# Designing a minibinder for tRNA pseudouridine synthase D

An arginine in a strongly basic loop marks this site on tRNA pseudouridine synthase D from Spongiibacteraceae. Its charged tip can form salt bridges, while its long stem offers a surface for nonpolar side chains. An 84-residue minibinder covers this loop and the surface beside it.

Target sequence: MSDYLSLLSEQHKAYAAPTLSGVLRSSPQDFFVDEILGFEPEGEGEHVFIYIEKTAANTQFVAEQLATFAKVAVKNVSFSGMKDRWAVTRQWFSVQMPGKQAPDFSALNNAEIQVLKQSRHPRKLRRGVHKANYFRLRLRQLSGDRAYLDERVTAIAKLGVPNYFGEQRFGHGARNLSSAQRWFAGAFKPRRNQQGLFLSAARSLLFNQLLSKRVADNNWADYIPGDIMMLAGTHSVFKPEPSEAEDIRLRLQQGDIHSTGPMFGKALAMCCSEQAVALEQLVFEQHPELCAGLLKQGLTAERRALRVIPAQLQHQFIDEDTLELSFELPSGCFATAVMAELVDYHSAERERDQ

Starting binder: DLDAIFEQELVTLLKRKTYPDGTQVFNYKPDNDDGNPNYYAIVASKDRGRDYIFTLPADDEDDDPDDFYWIKQQQMKRTNAEFG

The predicted pose of the binder on its target:
Amino acid sequence: MSDYLSLLSEQHKAYAAPTLSGVLRSSPQDFFVDEILGFEPEGEGEHVFIYIEKTAANTQFVAEQLATFAKVAVKNVSFSGMKDRWAVTRQWFSVQMPGKQAPDFSALNNAEIQVLKQSRHPRKLRRGVHKANYFRLRLRQLSGDRAYLDERVTAIAKLGVPNYFGEQRFGHGARNLSSAQRWFAGAFKPRRNQQGLFLSAARSLLFNQLLSKRVADNNWADYIPGDIMMLAGTHSVFKPEPSEAEDIRLRLQQGDIHSTGPMFGKALAMCCSEQAVALEQLVFEQHPELCAGLLKQGLTAERRALRVIPAQLQHQFIDEDTLELSFELPSGCFATAVMAELVDYHSAERERDQ
Amino acid sequence: DLDAIFEQELVTLLKRKTYPDGTQVFNYKPDNDDGNPNYYAIVASKDRGRDYIFTLPADDEDDDPDDFYWIKQQQMKRTNAEFG
């Protein structure tokens, strides 16, 4: 348990340690997220798309409320991704309701749920398909030196940050990692819904460790021989030929593509090679029990971008004690990766009890 | 290349479809002992000699490959990519 906490705390950062500190999530209103779907519902079809603002509520809880209201099984309610509970978030849901009738979902409105729009669409909303999330975050009780911040914001808007998974992925005290280790060692068998959390934590640690090595080597935003690249704004990856290295570096500089790291699993269609695979194998060899457990559970290899470049990154001091940050991130990227390079933030105690 | 991936011991191919632009979608599940399989789709395409791949989660064995092809088409609209 403490070994995993040390690994996480020792992850390399791309920028100098922030000296401005503040408190994030003093209230849900200080953490605003708006899902950018990237397409519009067509107005017809068997799926009712519903745009919902939730306050201090789980995405799954809202899905259950929708299913109950619509008198359908919860499996017929879909969403692209989980949004934070201690927050104000806007996101889309789809409810499979064959036929032409659509109930007025705004009848669900209460302190926790506000239905903003609804419209039919031919296809359900699948996991991971949203284009981006917009974040507007307020830090309070500011303390420390802030002279660096304007330059840091400018640098990050151009060069991006390392795409780390944050502490939430690993659970309080890194408990999802220690639980995964115990599970893989045969000490217990977790419930089905916890298995996903433990698998995700184990894969996320391996990715973060690879990324930390690339940050230490100062090539997390660059190409190394054998890299697999991801097209920015998509899930599509490709492996360049060695002769393409100069073109690839230009595209990286333009933010058109990103180098990737491993989401560990059984190798399938595309594998990194040369220097890239050598670095990944060093990480995997340091965690043989996690790797063996992930393979036993049947996971297949995927790629994750090493870099995220926040779009429209802006900051504003609302007063001497309050900093507002806003930016857009692609699906699968986390505000904590950006925040960690901008400020020394602490979450309010209410989040810690969750 | 992708045909070799679908060994019986590692993954089970559930559905496969090829589209007019040469894109292929493979719905599959990894083989595991727990009786509680995860489902996935691989979307593979080729553009000007370059192979592109992505993987998405699927919900069950009956998922329609057309949905994953549609997702690829939406992602094409977001990028300066070589997909033309």
């Amino acid at each position: 348990m403490s070994d995993y906490l040390s690994l996480l705390s020792e992850q390399h950062k791309a920028y100098a340690a922030p000296t401005l500190s503040g408190v994030l999530r003093s209230s849900p209103q200080d953490f605003f997220v708006d899902e950018i779907l990237g397409f519009e519902p067509e107005g017809e079809g068997e799926h009712v798309f519903i745009y919902i603002e939730k306050t201090a509520a789980n995405t799954q809880f809202v899905a259950e409320q929708l299913a109950t209201f619509a008198k359908v099984a919860v499996k017929n309610v879909s969403f692209s991704g989980m949004k934070d509970r201690w927050a104000v978030t806007r996101q889309w849901f789809s409810v499979q309701m064959p036929g032409k009738q659509a109930p007025d979902f705004s009848a669900l409105n209460n302190a926790e749920i506000q239905v903003l729009k609804q419209s039919r669409h031919p296809r359900k909303l699948r996991r991971g398909v949203h284009k981006a999330n917009y974040f507007r975050l307020r830090l309070r009780q500011l303390s420390g030196d802030r002279a660096y911040l304007d330059e840091r914001v400018t640098a990050i808007a151009k060069l991006g940050v390392p795409n780390y998974f944050g502490e939430q992925r690993f659970g309080h005290g890194a408990r999802n990692l220690s639980s995964a280790q115990r599970w893989f060692a045969g000490a217990f068998k977790p419930r089905r819904n916890q298995q996903g959390l433990f698998l995700s934590a184990a894969r996320s640690l391996l990715f973060n460790q690879l990324l930390s090595k690339r940050v230490a080597d100062n090539n997390w935003a660059d190409y190394i021989p054998g890299d697999i690249m991801m097209l920015a704004g998509t899930h599509s990856v490709f492996k360049p030929e060695p002769s393409e290295a100069e073109d690839i570096r230009l595209r990286l500089q333009q933010g058109d593509i990103h180098s990737t790291g491993p989401m560990f699993g059984k190798a399938l269609a595309m594998c990194c090679s040369e220097q890239a695979v050598a670095l990944e194998q060093l990480v995997f060899e340091q965690h043989p029990e996690l790797c063996a457990g992930l393979l036993k559970q049947g996971l297949t290899a995927e790629r994750r971008a090493l870099r995220v470049i926040p779009a429209q990154l802006q900051h504003q001091f609302i007063d001497e004690d309050t900093l507002e940050l806003s930016f857009e991130l692609p699906s699968g990227c986390f505000a904590t990766a950006v925040m960690a390079e901008l400020v020394d933030y602490h979450s309010a105690e209410r989040e810690r009890d969750q | 290349d992708l045909d070799a991936i679908f060994e019986q011991e590692l993954v089970t191919l559930l559905k496969r479809k090829t589209y007019p632009d040469g894109t292929q979608v493979f719905n599959y599940k990894p083989d595991n002992d727990d009786g509680n399989p995860n489902y996935y789709a691989i979307v593979a395409s080729k553009d000007r000699g370059r192979d592109y791949i992505f993987t998405l989660p699927a919900d069950d064995e009956d998922d329609d490959p057309d949905d994953f092809y549609w997702i690829k088409q939406q992602q094409m609209k977001r990028t300066n990519a070589e997909f033309g």

Every structure and binding verdict here comes from computation, not measurement. All mutations are in the binder. Each variant is built from and compared with the working design, the best so far, which changes only when a variant outranks it.

## The sheet and the second helix

Is Val11Leu affinity-enhancing, affinity-reducing or affinity-neutral?

Prediction: Affinity-neutral. On the binder's first strand, valine only grazes target Leu268 and Thr300. The longer leucine also reaches target Lys266, but just as lightly, and binder Tyr28 loses contact with target Leu268. Valine stays.

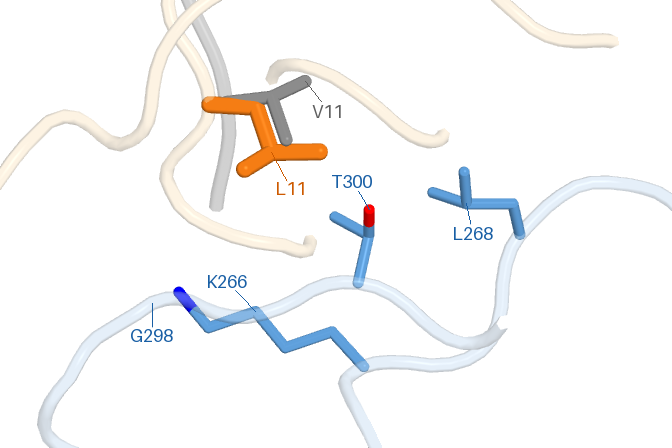
Val11Leu, with the old side chain in gray, the new in orange, and target Lys266, Leu268, Gly298 and Thr300 in blue. These views use one predicted model apiece and draw its polar contacts as dashes; the text goes by what most predictions agree on, which may be fewer bonds.

Does Ile53Phe hurt or help binding?

Prediction: Neither. This fourth-strand residue forms a backbone-to-backbone hydrogen bond with target Val237 and rests against target Ala269 and Met270. Phenylalanine does the same, and its ring finds no new partner.

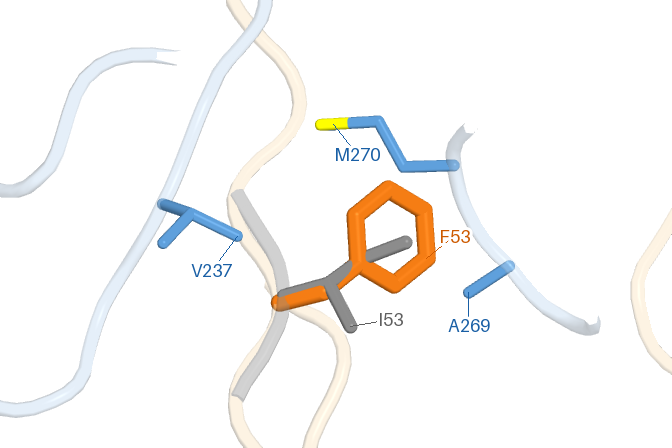
Ile53Phe beside target Val237, Ala269 and Met270.

Put plainly, do Phe68Glu, Trp70Tyr and Arg78Trp together help or harm binding?

Prediction: They harm it greatly. In the working design's second helix, Phe68 lies against target Arg126 and Trp70 against target Phe39 and Arg123. Binder Arg78 touches target Lys131 and hydrogen-bonds to the backbone of target Val129. None of the replacements holds a steady contact, the binder shifts, and its Pro57 and Ala58 let go of target Arg127. This helix face probably anchors the binder, though no single mutation can be blamed.

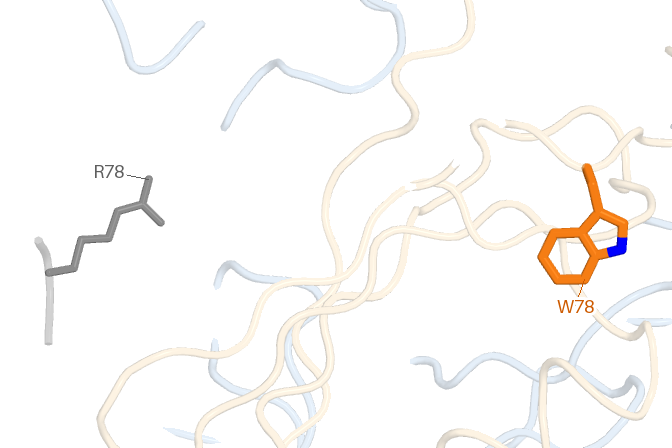
Arg78Trp, with the old binder laid onto the new pose and no target residue close enough to draw.

Is the Ile53Leu variant a poorer binder than the working design?

Prediction: No, an equivalent one. Leucine gives up target Ala269 but keeps the contact with target Met270 and the backbone bond to target Val237. Exact shape seems to matter little among the hydrophobic side chains tried here.

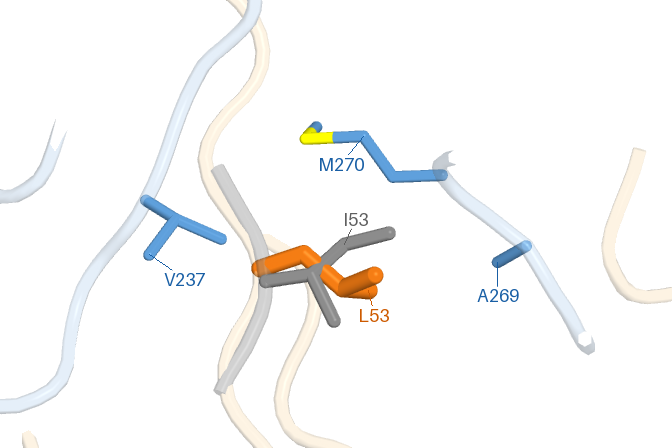
Ile53Leu beside target Val237, Ala269 and Met270.

## The binder's acidic loop

Are Asp31Lys, Asp59Leu and Asp66Ile tolerated without loss of affinity?

Prediction: No, much affinity is lost. Binder Asp59 forms salt bridges with target Lys124, Arg126 and Arg127, which uncharged leucine cannot replace. The binder's Pro57 and Ala58 also lose target Arg127, and its Ile53 loses target Met270, although its Arg78 gains target Asp256. Binder Asp31 in the second strand and Asp66 in the second helix have only glancing contacts to lose. Asp59Leu is therefore the likeliest cause, but it is not tested alone.

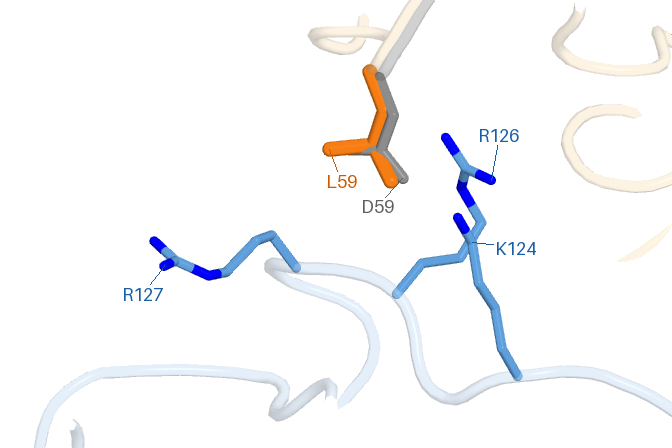
Asp59Leu beside target Lys124, Arg126 and Arg127.

Does Asp63Glu enhance affinity, reduce it or leave it unchanged?

Prediction: Affinity is about unchanged. The longer acid keeps this loop position's salt bridge to target Arg126 and adds one to target Lys124. Meanwhile, binder Asp59 loses its bridge to target Arg126 and binder Ala58 its hydrogen bond to target Arg127, so gains and losses may cancel.

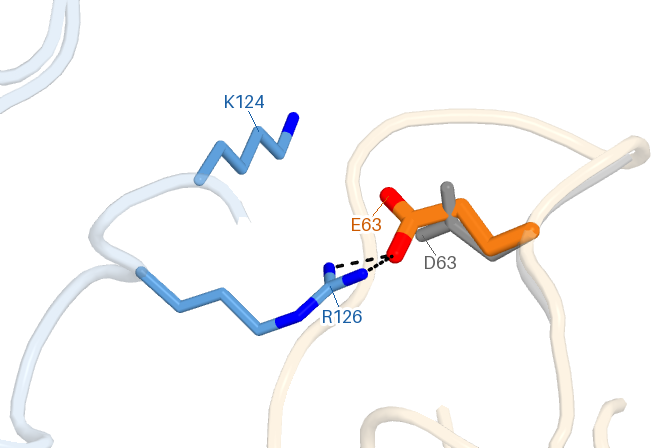
Asp63Glu beside target Lys124 and Arg126.

## Along the second helix and around the rim

Does Thr79Arg hurt or help binding?

Prediction: It helps. Late in the binder's second helix, threonine scarcely reaches the target. Arginine lies along target Leu231 and Thr234, hydrogen-bonds to the backbones of target Ala232 and Asp256, and forms a salt bridge with that aspartate. Nearby, binder Met76, Arg78 and Glu82 gain contacts with target Leu231, Gly38 and Lys131, respectively. The added reach apparently outweighs any repulsion from target Arg251 close by. Thr79Arg joins the working design.

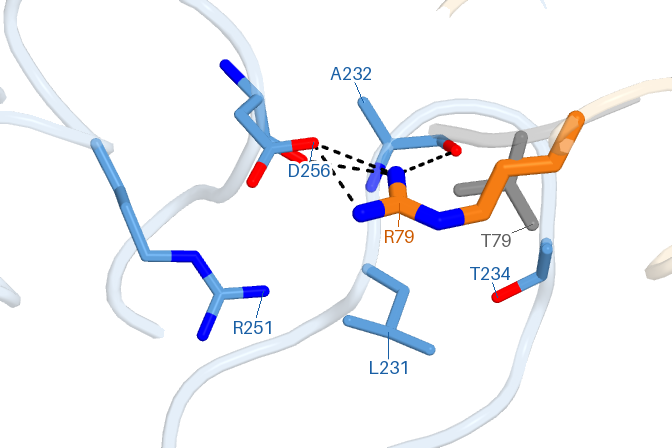
Thr79Arg among target Leu231, Ala232, Thr234, Arg251 and Asp256.

Do Asn36Asp and Phe68Tyr help or harm binding?

Prediction: Neither, really. On the binder's third strand, position 36 trades a hydrogen bond with target Gln195 for a salt bridge with target Arg192. At binder position 68, a hydrogen bond to target Arg126 replaces packing against it. These look like exchanges with little net effect, and neither is kept.

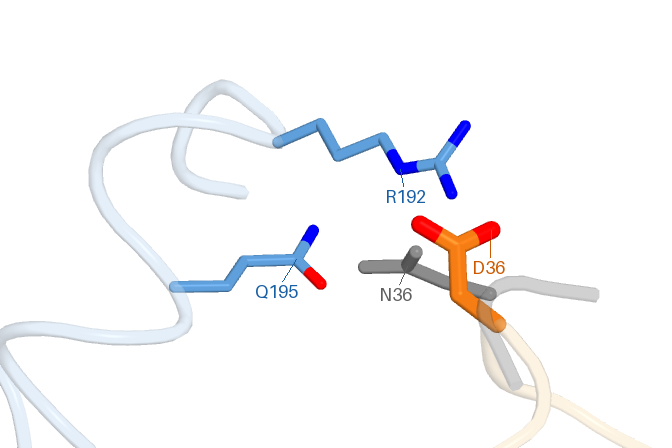
Asn36Asp beside target Arg192 and Gln195.

Do Glu9Gln and Gln74Ala make a poorer binder than the working design?

Prediction: No, an equivalent one. Binder loop position 9 has no lasting contact with either side chain. In the second helix, alanine removes only a faint touch on target Phe39, so little appears to be at stake.

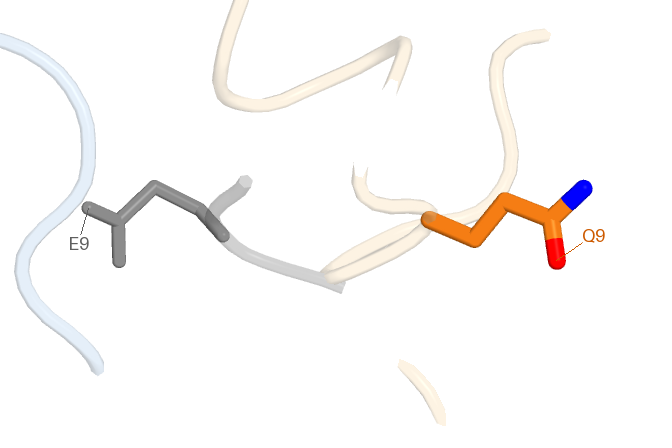
Glu9Gln, with the old binder superimposed on the new pose and no target residue near enough to show.

Are Ile53Phe, Gln75Ile and Phe83Ala tolerated without loss of affinity?

Prediction: No, affinity is lost. Binder Gln75 hydrogen-bonds to the backbone and side chain of target His235. Isoleucine cannot, and retains only the contact with target Thr234. Near the helix end, alanine loses the contact of binder Phe83 with target Ala232. Ile53Phe keeps its contacts and is neutral alone in the earlier design, so suspicion falls on one or both helix mutations.

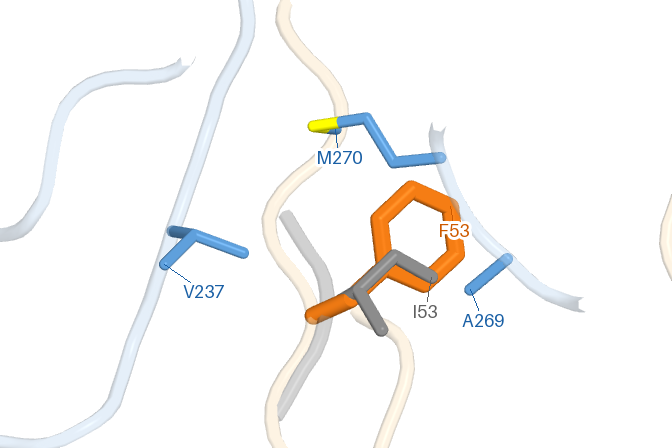
Ile53Phe with target Val237, Ala269 and Met270.

Is the combination of Glu9Ser, Ile53Leu and Ile71Glu affinity-enhancing, affinity-reducing or affinity-neutral?

Prediction: Affinity-neutral. Serine brushes target Leu268, and leucine again holds target Val237 and Met270. In the second helix, glutamate keeps isoleucine's contact with target Val129 but loses target Arg126, forming no salt bridge despite its charge. A new bridge from binder Asp34 to target Lys189 may compensate.

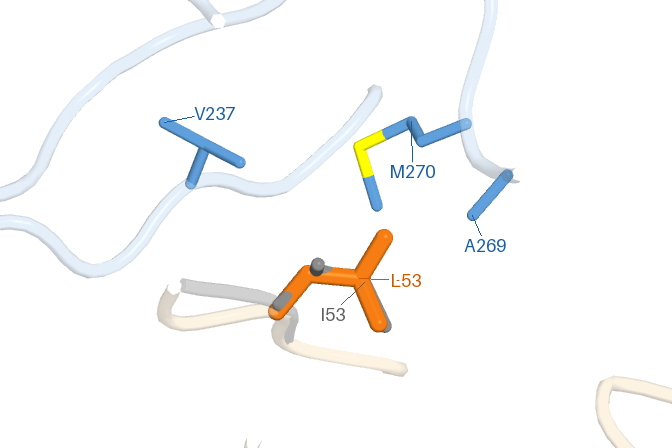
Ile53Leu with target Val237, Ala269 and Met270.

Do Asp63Glu and Phe68Trp hurt or help binding?

Prediction: Neither. Glutamate preserves the salt bridge to target Arg126, and tryptophan leans on that arginine as phenylalanine does. The arginine still meets an acid and an aromatic ring, which probably explains the even result.

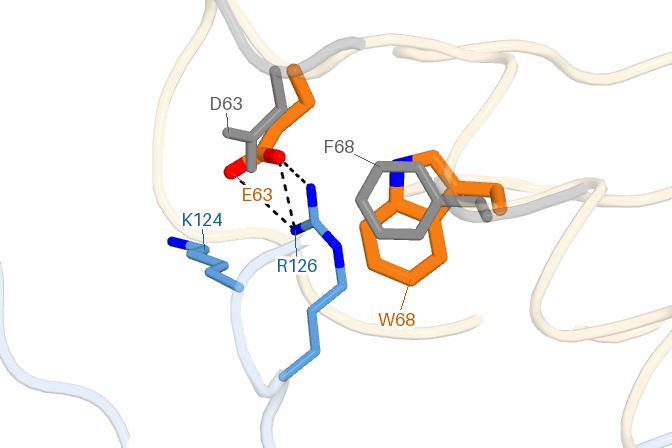
Asp63Glu and Phe68Trp beside target Lys124 and Arg126.

## The sheet face and the helix end

In plain terms, do Pro37Asp and Tyr40Val help or harm binding?

Prediction: Neither, really. Both sit on the binder's third strand. Aspartate just reaches target Arg192, where proline has no steady partner. Valine swaps tyrosine's faint contacts with target Leu299 and Glu302 for an equally faint one with target Thr300. The working design stands.

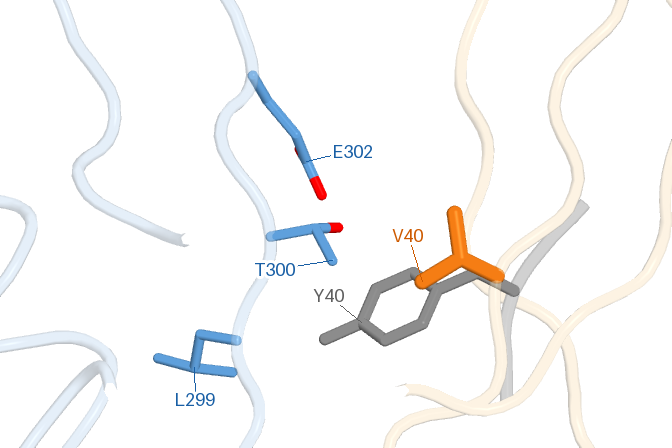
Tyr40Val beside target Leu299, Thr300 and Glu302.

Do Tyr40His and Arg79Phe make a poorer binder than the working design?

Prediction: No, a better one. Histidine forms a hydrogen bond with target Glu302. Phenylalanine gives up arginine's hydrogen bonds and salt bridge, but fits against target Leu231, Thr234 and Asp256 without placing a positive charge beside target Arg251. Binder Phe83 also gains contact with target Asp256. Packing may thus serve in place of charge at position 79, although either mutation could supply the gain. Both are carried forward.

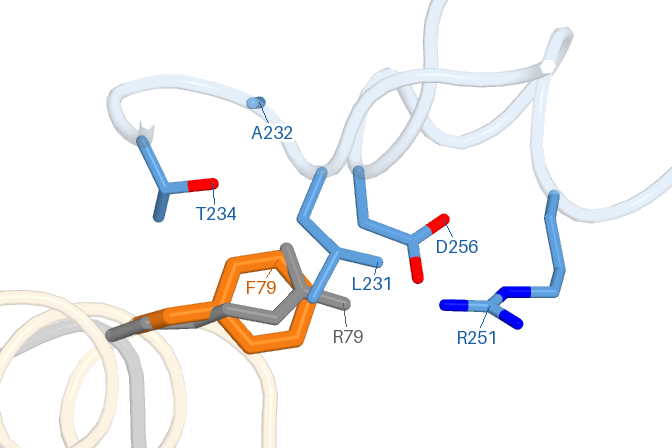
Arg79Phe among target Leu231, Ala232, Thr234, Arg251 and Asp256.

Are Pro30Ile, His40Tyr and Phe54Met tolerated without loss of affinity?

Prediction: Yes, and affinity even improves. On the binder's second strand, isoleucine keeps proline's contacts with target Gly298 and Thr300 and adds target Lys266. The restored tyrosine loses histidine's bond to target Glu302, but now settles against target Leu299 and Thr300 and hydrogen-bonds to the backbones of target Gly298 and Thr300. On the fourth strand, methionine keeps target His235 and adds target Ser236. Because the same tyrosine is only lightly engaged in earlier designs, its fit probably depends on its surroundings, and no mutation earns sole credit. All three are kept.

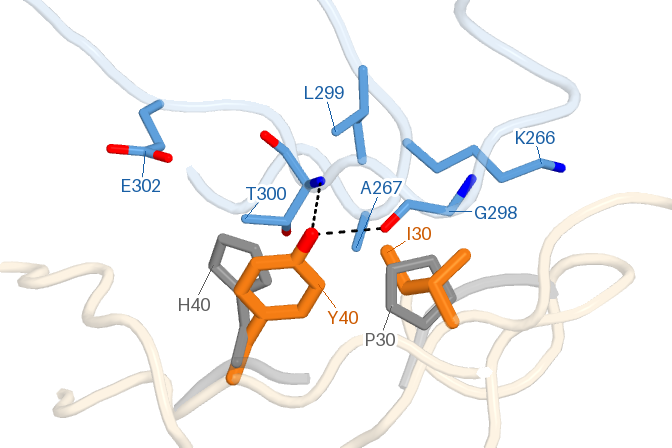
Pro30Ile and His40Tyr beside target Lys266, Ala267, Gly298, Leu299, Thr300 and Glu302.

## The whole interface

This last variant is the best overall and is predicted to bind far better than the start. Its net mutations are Pro30Ile, Phe54Met and Thr79Phe.

Final binder: DLDAIFEQELVTLLKRKTYPDGTQVFNYKIDNDDGNPNYYAIVASKDRGRDYIMTLPADDEDDDPDDFYWIKQQQMKRFNAEFG

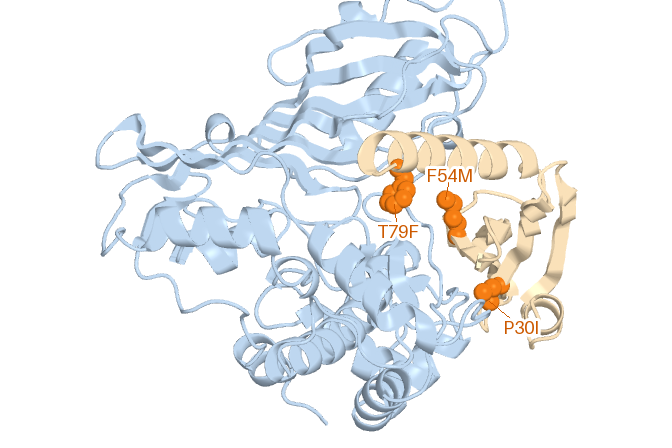
The final complex, with the target in pale blue, the binder in pale orange and the side chains that differ from the start as orange spheres.

At the target's basic loop around Arg126, the predictions favor acids backed by aromatic rings. On the binder, that means Asp59, either acid at 63, an aromatic at 68 and Trp70. Farther along the helix, they favor keeping Gln75 to hydrogen-bond with target His235, along with binder Arg78 and Phe83. Binder position 79 does better with a side chain large enough to cover target Leu231 and Thr234, with phenylalanine in the best design.

On the binder's sheet, the predictions favor Ile30, Tyr40 and Met54 as a set. Position 53 pairs with target Val237 through its backbone and accepts isoleucine, leucine or phenylalanine.

The changes to avoid, each modelled only in combination, are stripping acids from the binder in and around its Asp59 loop, replacing its Phe68, Trp70 and Arg78 together, and giving up both the hydrogen bonds of its Gln75 and the ring of its Phe83.